Side-chain requirements of a minibinder for a Bacillus UPF0302 protein

The starting design was a minibinder of 63 residues, modelled with its first two helices against a largely helical patch of a UPF0302 domain-containing protein from Bacillus. All structures and outcomes described here were computed by prediction, and none was measured in an experiment.

Target sequence: MKHVPIDKKQVFMDFLLRNVLSRDDEGYRLLYTFNKYEKFAARMHFVENAQEFPYGIKISEVSSGDSEFIFHKHGEIVTESFSAFDHFNENTEEPIYIQINFTGKYSNELYREVVEDDDCTLTPYLNEEDRAEIDRFIKYQLIDYALDTKNEEMFRELISN

Starting binder sequence: MVEELKKNIDKLKKNKDMSKETYVIQANFLLNFIELESDYFEDEEAEEFKKTLIDLKEKKLKQ

Backbone model:
Amino acid sequence: MKHVPIDKKQVFMDFLLRNVLSRDDEGYRLLYTFNKYEKFAARMHFVENAQEFPYGIKISEVSSGDSEFIFHKHGEIVTESFSAFDHFNENTEEPIYIQINFTGKYSNELYREVVEDDDCTLTPYLNEEDRAEIDRFIKYQLIDYALDTKNEEMFRELISN
Amino acid sequence: MVEELKKNIDKLKKNKDMSKETYVIQANFLLNFIELESDYFEDEEAEEFKKTLIDLKEKKLKQ
Repeated sequence: MKHVPIDKKQVFMDFLLRNVLSRDDEGYRLLYTFNKYEKFAARMHFVENAQEFPYGIKISEVSSGDSEFIFHKHGEIVTESFSAFDHFNENTEEPIYIQINFTGKYSNELYREVVEDDDCTLTPYLNEEDRAEIDRFIKYQLIDYALDTKNEEMFRELISN
Repeated sequence: MVEELKKNIDKLKKNKDMSKETYVIQANFLLNFIELESDYFEDEEAEEFKKTLIDLKEKKLKQ
């Protein structure tokens, strides 16, 4: 895990609160408080897969201003921010692993500065061929998403490029 | 929404093992919830919950 300054994590959380999440979201309530206190921000690790950790939070944008919230705890799935906050407020030394999924995530410079995934930190070693393979992989994932959601406009746009 | 808040306030009232700092942060999380979800509360109801939480913080700090 790379060292990420607290202020960069707080800047990214502020971006999420202002641009990605709405106040009606479970994830908004949680991040609003985590961002308010440096003791939480210091413990936060933005990761690509929260399920790889014993306690993890996944916040996923579903549509503009709407998101899903999942807190997993020793194999249990919890969808309430109150329970997640209780856990991390009572266990003050425990790292807080957060996976955040939102439109434009991988092109977002604020995310790139905070994410603690070794694959993302290996970007300087990627040549143009490796970069192109990653871009094609992402494109195929978007095509699969368009087919699953029956979004003909998105599908046609993706295959014409 | 209101019932979940009541449940968490009651849980906080009964917690005797929590440190002062942790207790205040927990109460502040609940206060922030009321502010963020103000559209779902009557003004009088929201003010009653806020006063309860503020009194709980003050009581804990005096221990």

The binder's second helix supplied most of the interface. At one end, its E21 formed a salt bridge with target K39, T22 met target N89, and I25 lay against target Y37, K39 and F40. In the middle, binder Q26 rested on target F85 and hydrogen-bonded to D86 and N89, while binder F29, L30 and F33 gathered around target F82. Further along, binder N32 and L36 lay against target Y32, and E37 paired with target R29. From the first helix, binder E4 and N8 touched target F82, and K11 formed a salt bridge with target D86.

Each design was made from the best one so far, called the parent, and was compared with it. Edits always refer to binder residues.

1. With Q26E and N28L together, the design was expected to be a much weaker binder than the parent, the starting design. In the second helix, Q26 had hydrogen-bonded to target D86 and N89, and N28 to target Y37. Glutamate would bring a negative charge up to D86, and leucine has no side-chain group for hydrogen bonding. The complex could not be modelled reliably, and either edit might have been responsible.

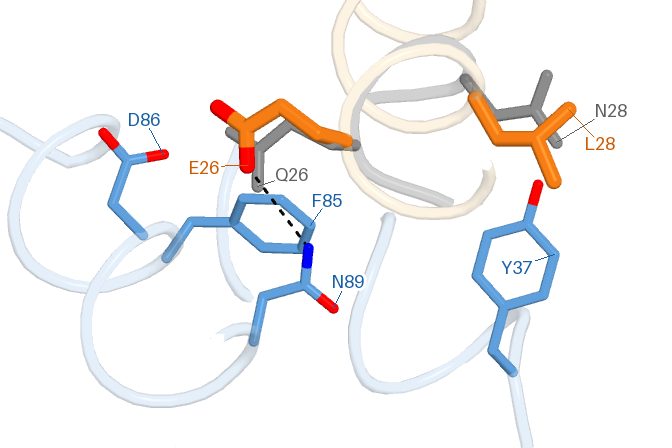
Q26E and N28L near target Y37, F85, D86 and N89, with old side chains in gray, new ones in orange and target residues in blue, as in all the close-ups. Here and below, any dashes link polar atoms that lie close in one sampled model; the discussion ignores those that don't recur across predictions.

2. K11A gave a design expected to be a weaker binder. The lysine had reached from the first helix to target D86, whereas alanine made no lasting contact. The second helix also lost its contacts with target K39 through I25, K36 through N32, and Y32 through L36. The salt bridge may therefore have helped to seat the binder as a whole.

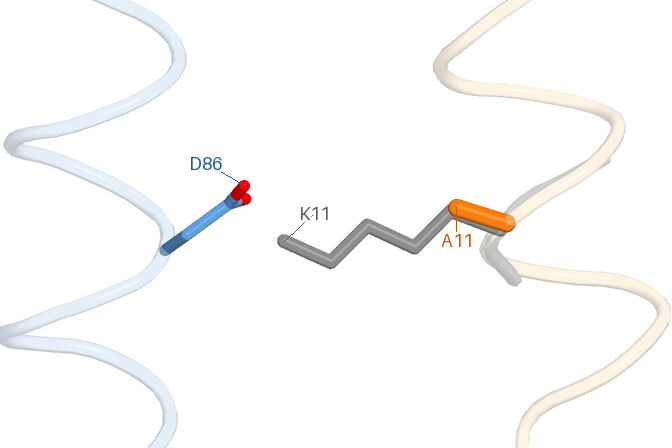
K11A beside target D86.

3. The N8L design was expected to be a much weaker binder. N8, in the first helix, had lain against target F82. Leucine might seem a natural partner for an aromatic ring, but no dependable binding arrangement emerged. Its branched shape may have fitted poorly, although the contacts did not explain so large an effect.

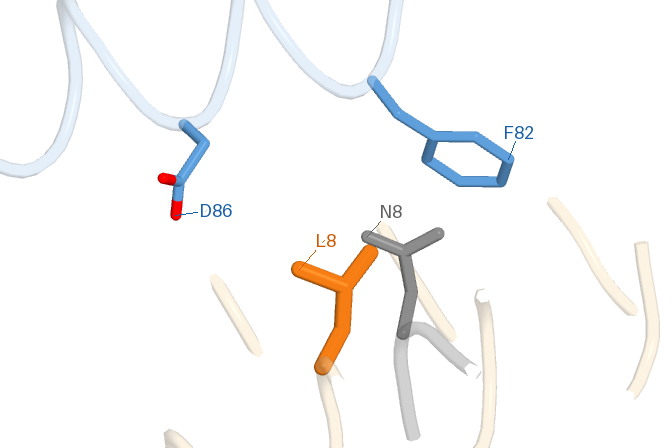
N8L with target F82 and D86.

4. After I25Q, the design was expected to be a weaker binder. Isoleucine had nestled against target Y37, K39 and F40, and glutamine kept only F40. The hydrogen bond from binder N28 to target Y37 also disappeared. New contacts from binder F29 to target L30 and from binder N32 to target T33 did not compensate, suggesting that this aromatic patch preferred a nonpolar partner.

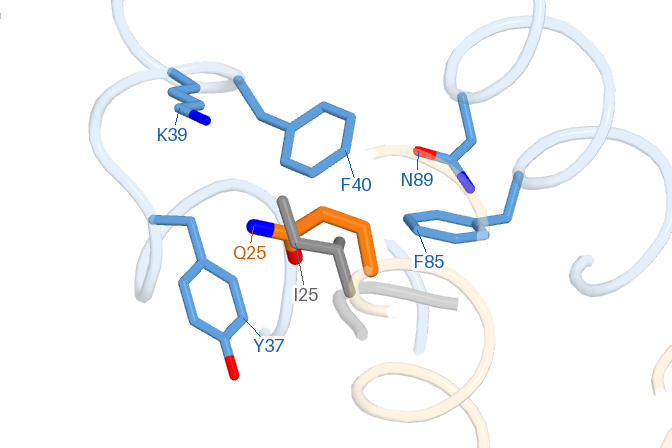
I25Q among target Y37, K39, F40, F85 and N89.

5. Y40K left the expected binding strength about the same, and the parent was kept. Neither tyrosine nor lysine at this position in the second helix stayed in contact with the target, which probably explains why exchanging a ring for a positive charge mattered so little.

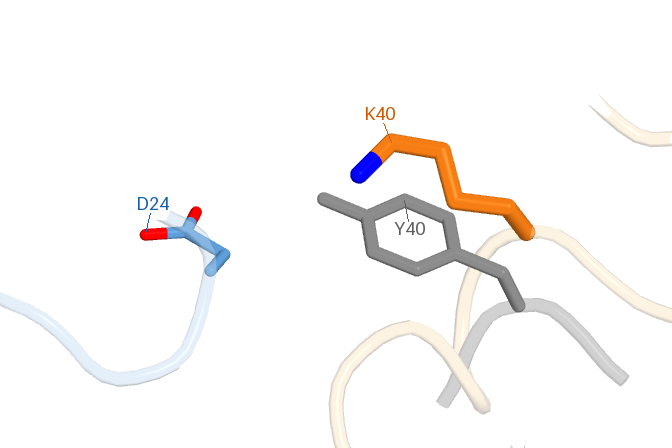
Y40K shown with target D24.

6. Combining F29D with Y40R produced a design expected to be a much weaker binder. F29 had occupied the middle of the interface, against target T33, F82 and F85, while Y40 had no regular partner. The model could not place the variant with confidence. Since position 40 had tolerated lysine, the likelier cause was the loss of the ring at 29 and the cost of burying a charge there, though the edits were not tested separately.

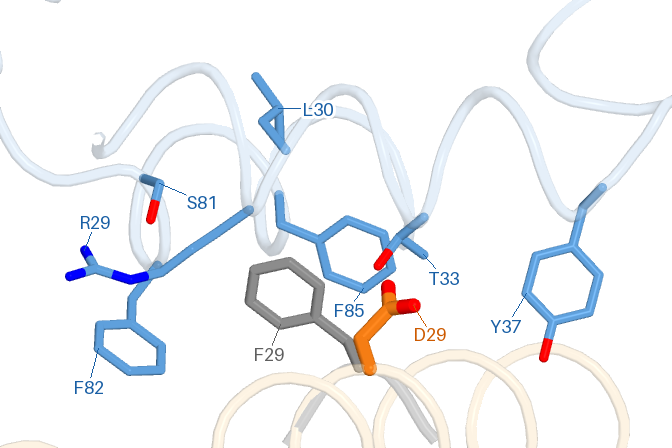
F29D, with the variant laid onto the parent's pose, among target R29, L30, T33, Y37, S81, F82 and F85.

7. For I25V, the expectation was a weaker binder. Valine retains the nonpolar, branched character of isoleucine but is one carbon smaller, and the position of the resulting binder was uncertain. Together with the glutamine result, this suggested that the surface formed by target Y37, K39 and F40 needed sufficient bulk as well as hydrophobicity.

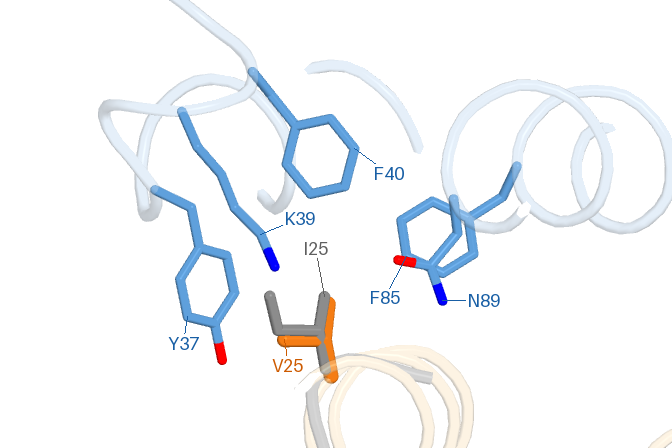
I25V with target Y37, K39, F40, F85 and N89.

8. A design carrying I25E and E35M was expected to be a much weaker binder. I25 had covered target Y37 and F40, whereas E35, further along the same helix, had only grazed target R23. No reliable complex was obtained. A charge against the aromatic patch was the more plausible cause, even with target K39 nearby, but a contribution from E35M could not be excluded.

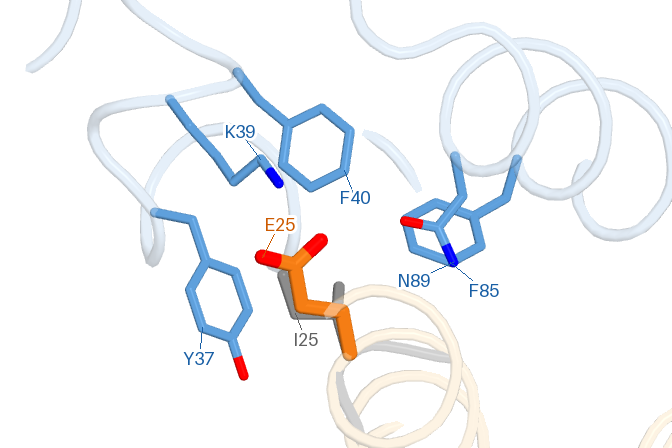
I25E, with the variant laid onto the parent's pose, near target Y37, K39, F40, F85 and N89.

9. Q26Y yielded a design expected to be a much weaker binder. The flexible glutamine had lain across target F85 while offering its polar tip to D86 and N89. A broad, rigid ring may have been unable to do the same, but the modelled arrangement was too uncertain to confirm this.

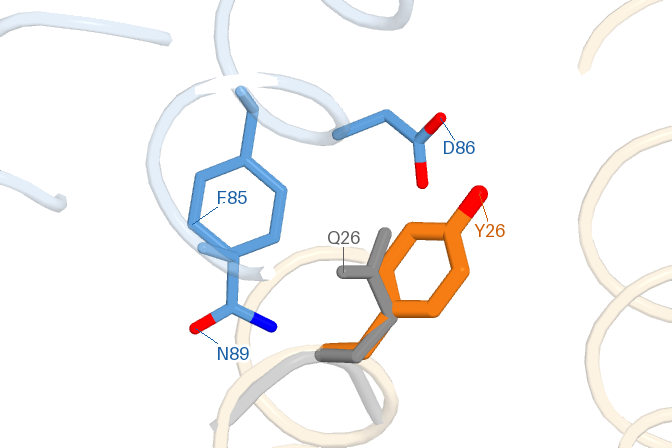
Q26Y near target F85, D86 and N89.

10. The K11E design was expected to be a weaker binder. Reversing the charge removed the partner of target D86 and would have set one carboxylate near another. Repulsion was a reasonable inference, although the variant could not be docked with confidence.

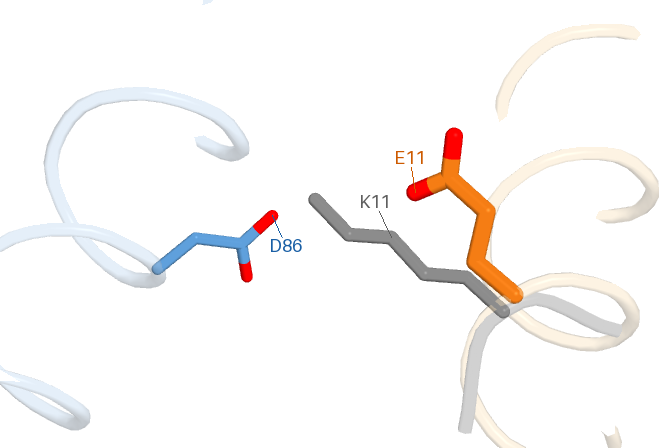
K11E beside target D86.

11. With K11R, the design was expected to be a weaker binder. Arginine preserves the positive charge that had paired with target D86, yet it gave no trustworthy model of the complex. Charge alone was apparently insufficient, and the reach or slimmer tip of lysine may also have mattered.

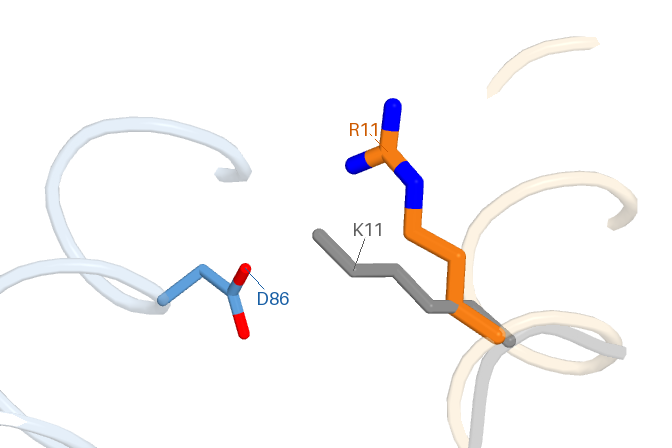
K11R beside target D86.

12. T22Q gave a design expected to be a stronger binder, and it became the parent. Near the start of the second helix, threonine had touched target N89 and hydrogen-bonded to it through the binder's backbone. Glutamine kept that bond, added one to the backbone of N89 and reached target T92. Its longer polar side chain seemed well suited to this edge of the site.

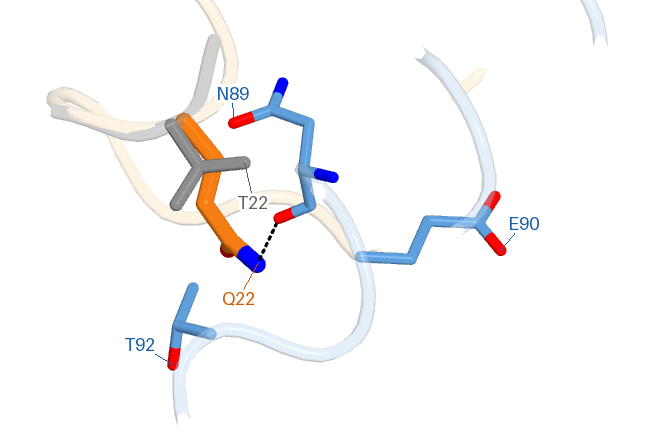
Q22, introduced by T22Q, with target N89, E90 and T92.

13. The F33S design was expected to be a stronger binder, and the edit was carried forward. Phenylalanine in the second helix had pressed against target R29 and F82. Serine still touched both and also hydrogen-bonded to R29. The new bond or relief of crowding could account for the gain; in either case, a large ring appeared unnecessary here.

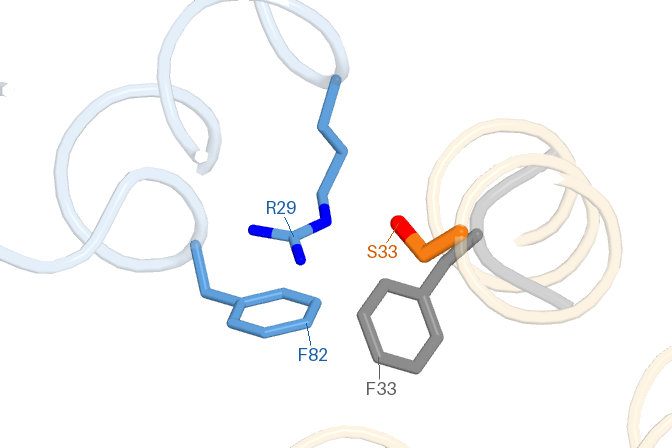
F33S with target R29 and F82.

14. Together, N32D and L36F made a design expected to be a stronger binder, which became the parent. Like the asparagine before it, D32 lay against target Y32, but it also formed a salt bridge with target K36. One helical turn along, F36 kept the leucine's contacts with target R23, Y28 and Y32 and extended to R29, while binder S33 lost touch with R29. Charge pairing and broader aromatic packing were both plausible benefits, and their shares could not be separated.

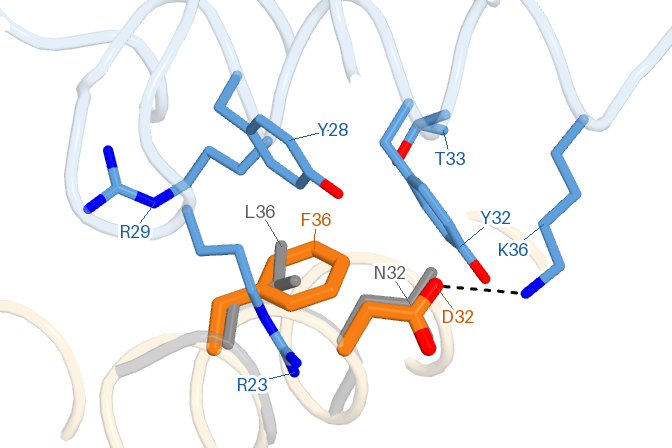
L36F and N32D with target R23, Y28, R29, Y32, T33 and K36.

15. After M1Q, the design was expected to be a weaker binder. In this parent, the methionine at the binder's N terminus lay against target F82, and glutamine did not hold that contact. Binder E4 and S33 also left F82 and Q22 left target T92, although Q26 gained contact with F82. A nonpolar terminal residue may have helped to cover the ring.

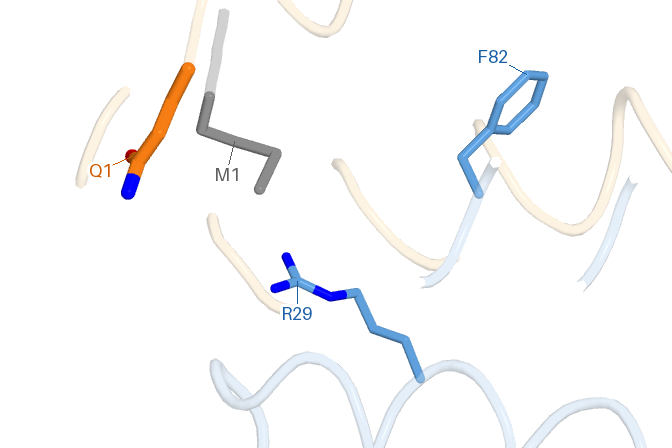
M1Q near target R29 and F82.

16. The design with M18Q and N28D was expected to be a weaker binder. In the loop before the second helix, methionine and glutamine alike only brushed target N89 and E90. At position 28, aspartate kept the hydrogen bond that asparagine had made to target Y37. The contacts thus explained neither the decline nor which edit caused it.

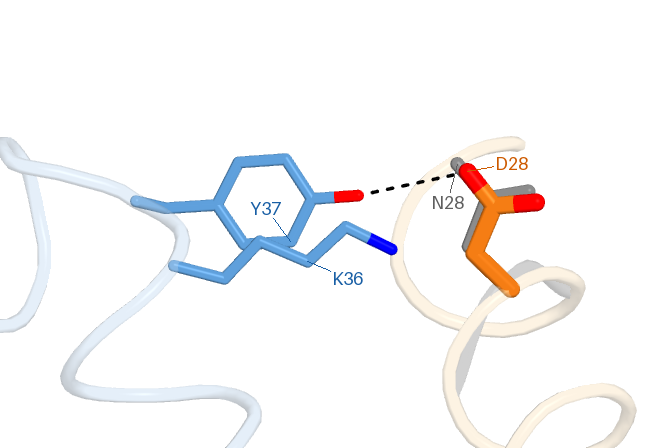
N28D with target K36 and Y37.

17. F29Y resulted in a design expected to be a weaker binder. Tyrosine kept the ring's contacts with target R29, T33, F82 and F85 and added a hydrogen bond to S81. However, binder M1 and E4 lost target F82, and Q26 gained contact with F82 while losing its bond to target N89. Accommodating the hydroxyl may have shifted the interface at a cost greater than the new bond repaid.

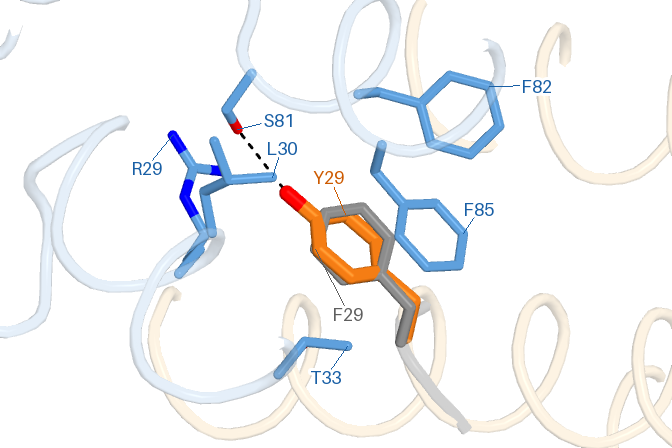
F29Y among target R29, L30, T33, S81, F82 and F85.

18. With Q26K and L30I, the design was expected to be a stronger binder, and both edits were kept. K26 still lay on target F85 but replaced the hydrogen bonds to D86 and N89 with a salt bridge to D86. I30 touched target F82 as leucine had. Elsewhere, binder E4 paired with target R29, Q22 settled against target N89 and F29 reached target L30, while M1 and S33 left target F82 and Q22 left target T92. A flexible, positive side chain at 26 would fit the earlier glutamate and tyrosine results, but L30I may have contributed.

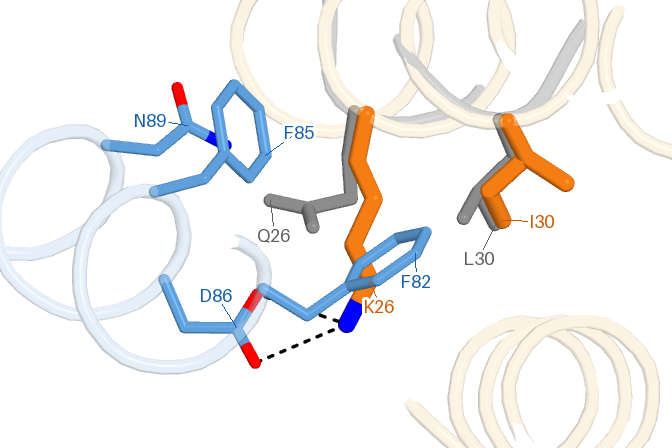
Q26K and L30I with target F82, F85, D86 and N89.

19. K7R and I25L together left the expected binding strength essentially unchanged, so the parent was retained. In the first helix, R7 formed a salt bridge with target E80, where lysine had had no regular partner. L25 kept target Y37 and F40 but lost the isoleucine's contact with F85. The edits may each have been neutral, or a gain may have offset a loss.

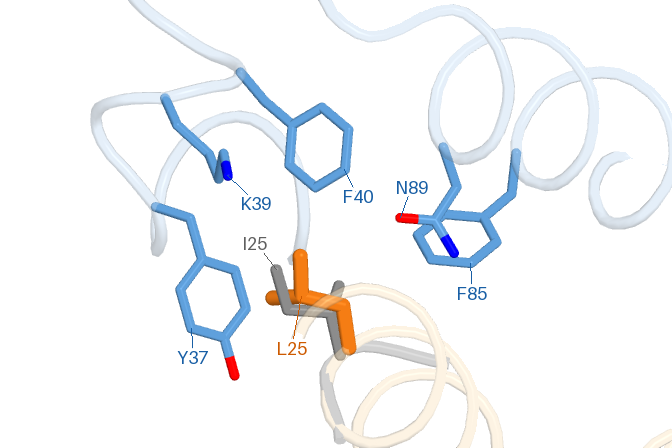
I25L among target Y37, K39, F40, F85 and N89.

The best design overall was design 18, carrying T22Q, Q26K, L30I, N32D, F33S and L36F. Its interface was modelled with confidence, and it was expected to be a much stronger binder than the starting design.

Final binder sequence: MVEELKKNIDKLKKNKDMSKEQYVIKANFILDSIEFESDYFEDEEAEEFKKTLIDLKEKKLKQ

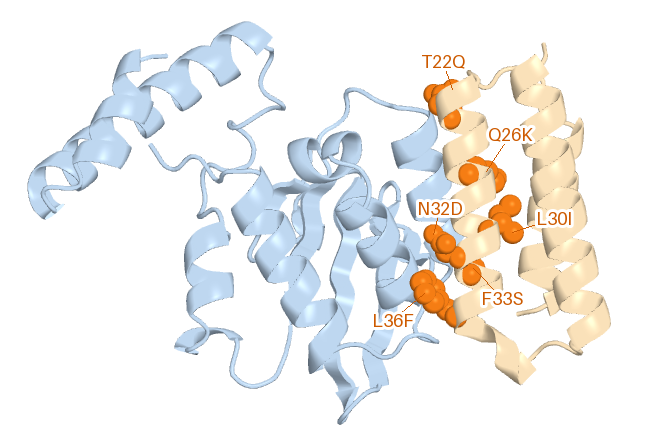
The whole final complex, with the target in pale blue, the binder in pale orange and side chains that differ from the start as orange spheres.

The predictions favored a nonpolar core on the target's aromatic residues: binder F29 against target F82 and F85, I25 against target Y37, F40 and F85, and I30 against target F82. Position 29 did best with phenylalanine, and position 25 with isoleucine, with leucine a possible alternative. Around this core, they favored complementary charges, with binder K11 and K26 facing target D86, D32 facing target K36, E21 facing target K39, and E4 and E37 facing target R29. They also favored a long polar side chain at binder position 22 to engage target N89, a small serine at 33, and phenylalanine at 36 against target Y28 and Y32. The support for K26, I30, D32 and F36 came from paired edits, and E4, E21 and E37 were never varied.

The predictions argued against polar or smaller side chains at binder position 25, a hydroxyl or negative charge at 29, tyrosine at 26, and acidic residues facing target D86. They also favored leaving binder M1, N8 and K11 in place and, less certainly, N28 with its hydrogen bond to target Y37. Even conservative edits such as K11R, I25V and F29Y were predicted to weaken binding, which suggested that this target asks for a close fit in shape as well as suitable chemistry.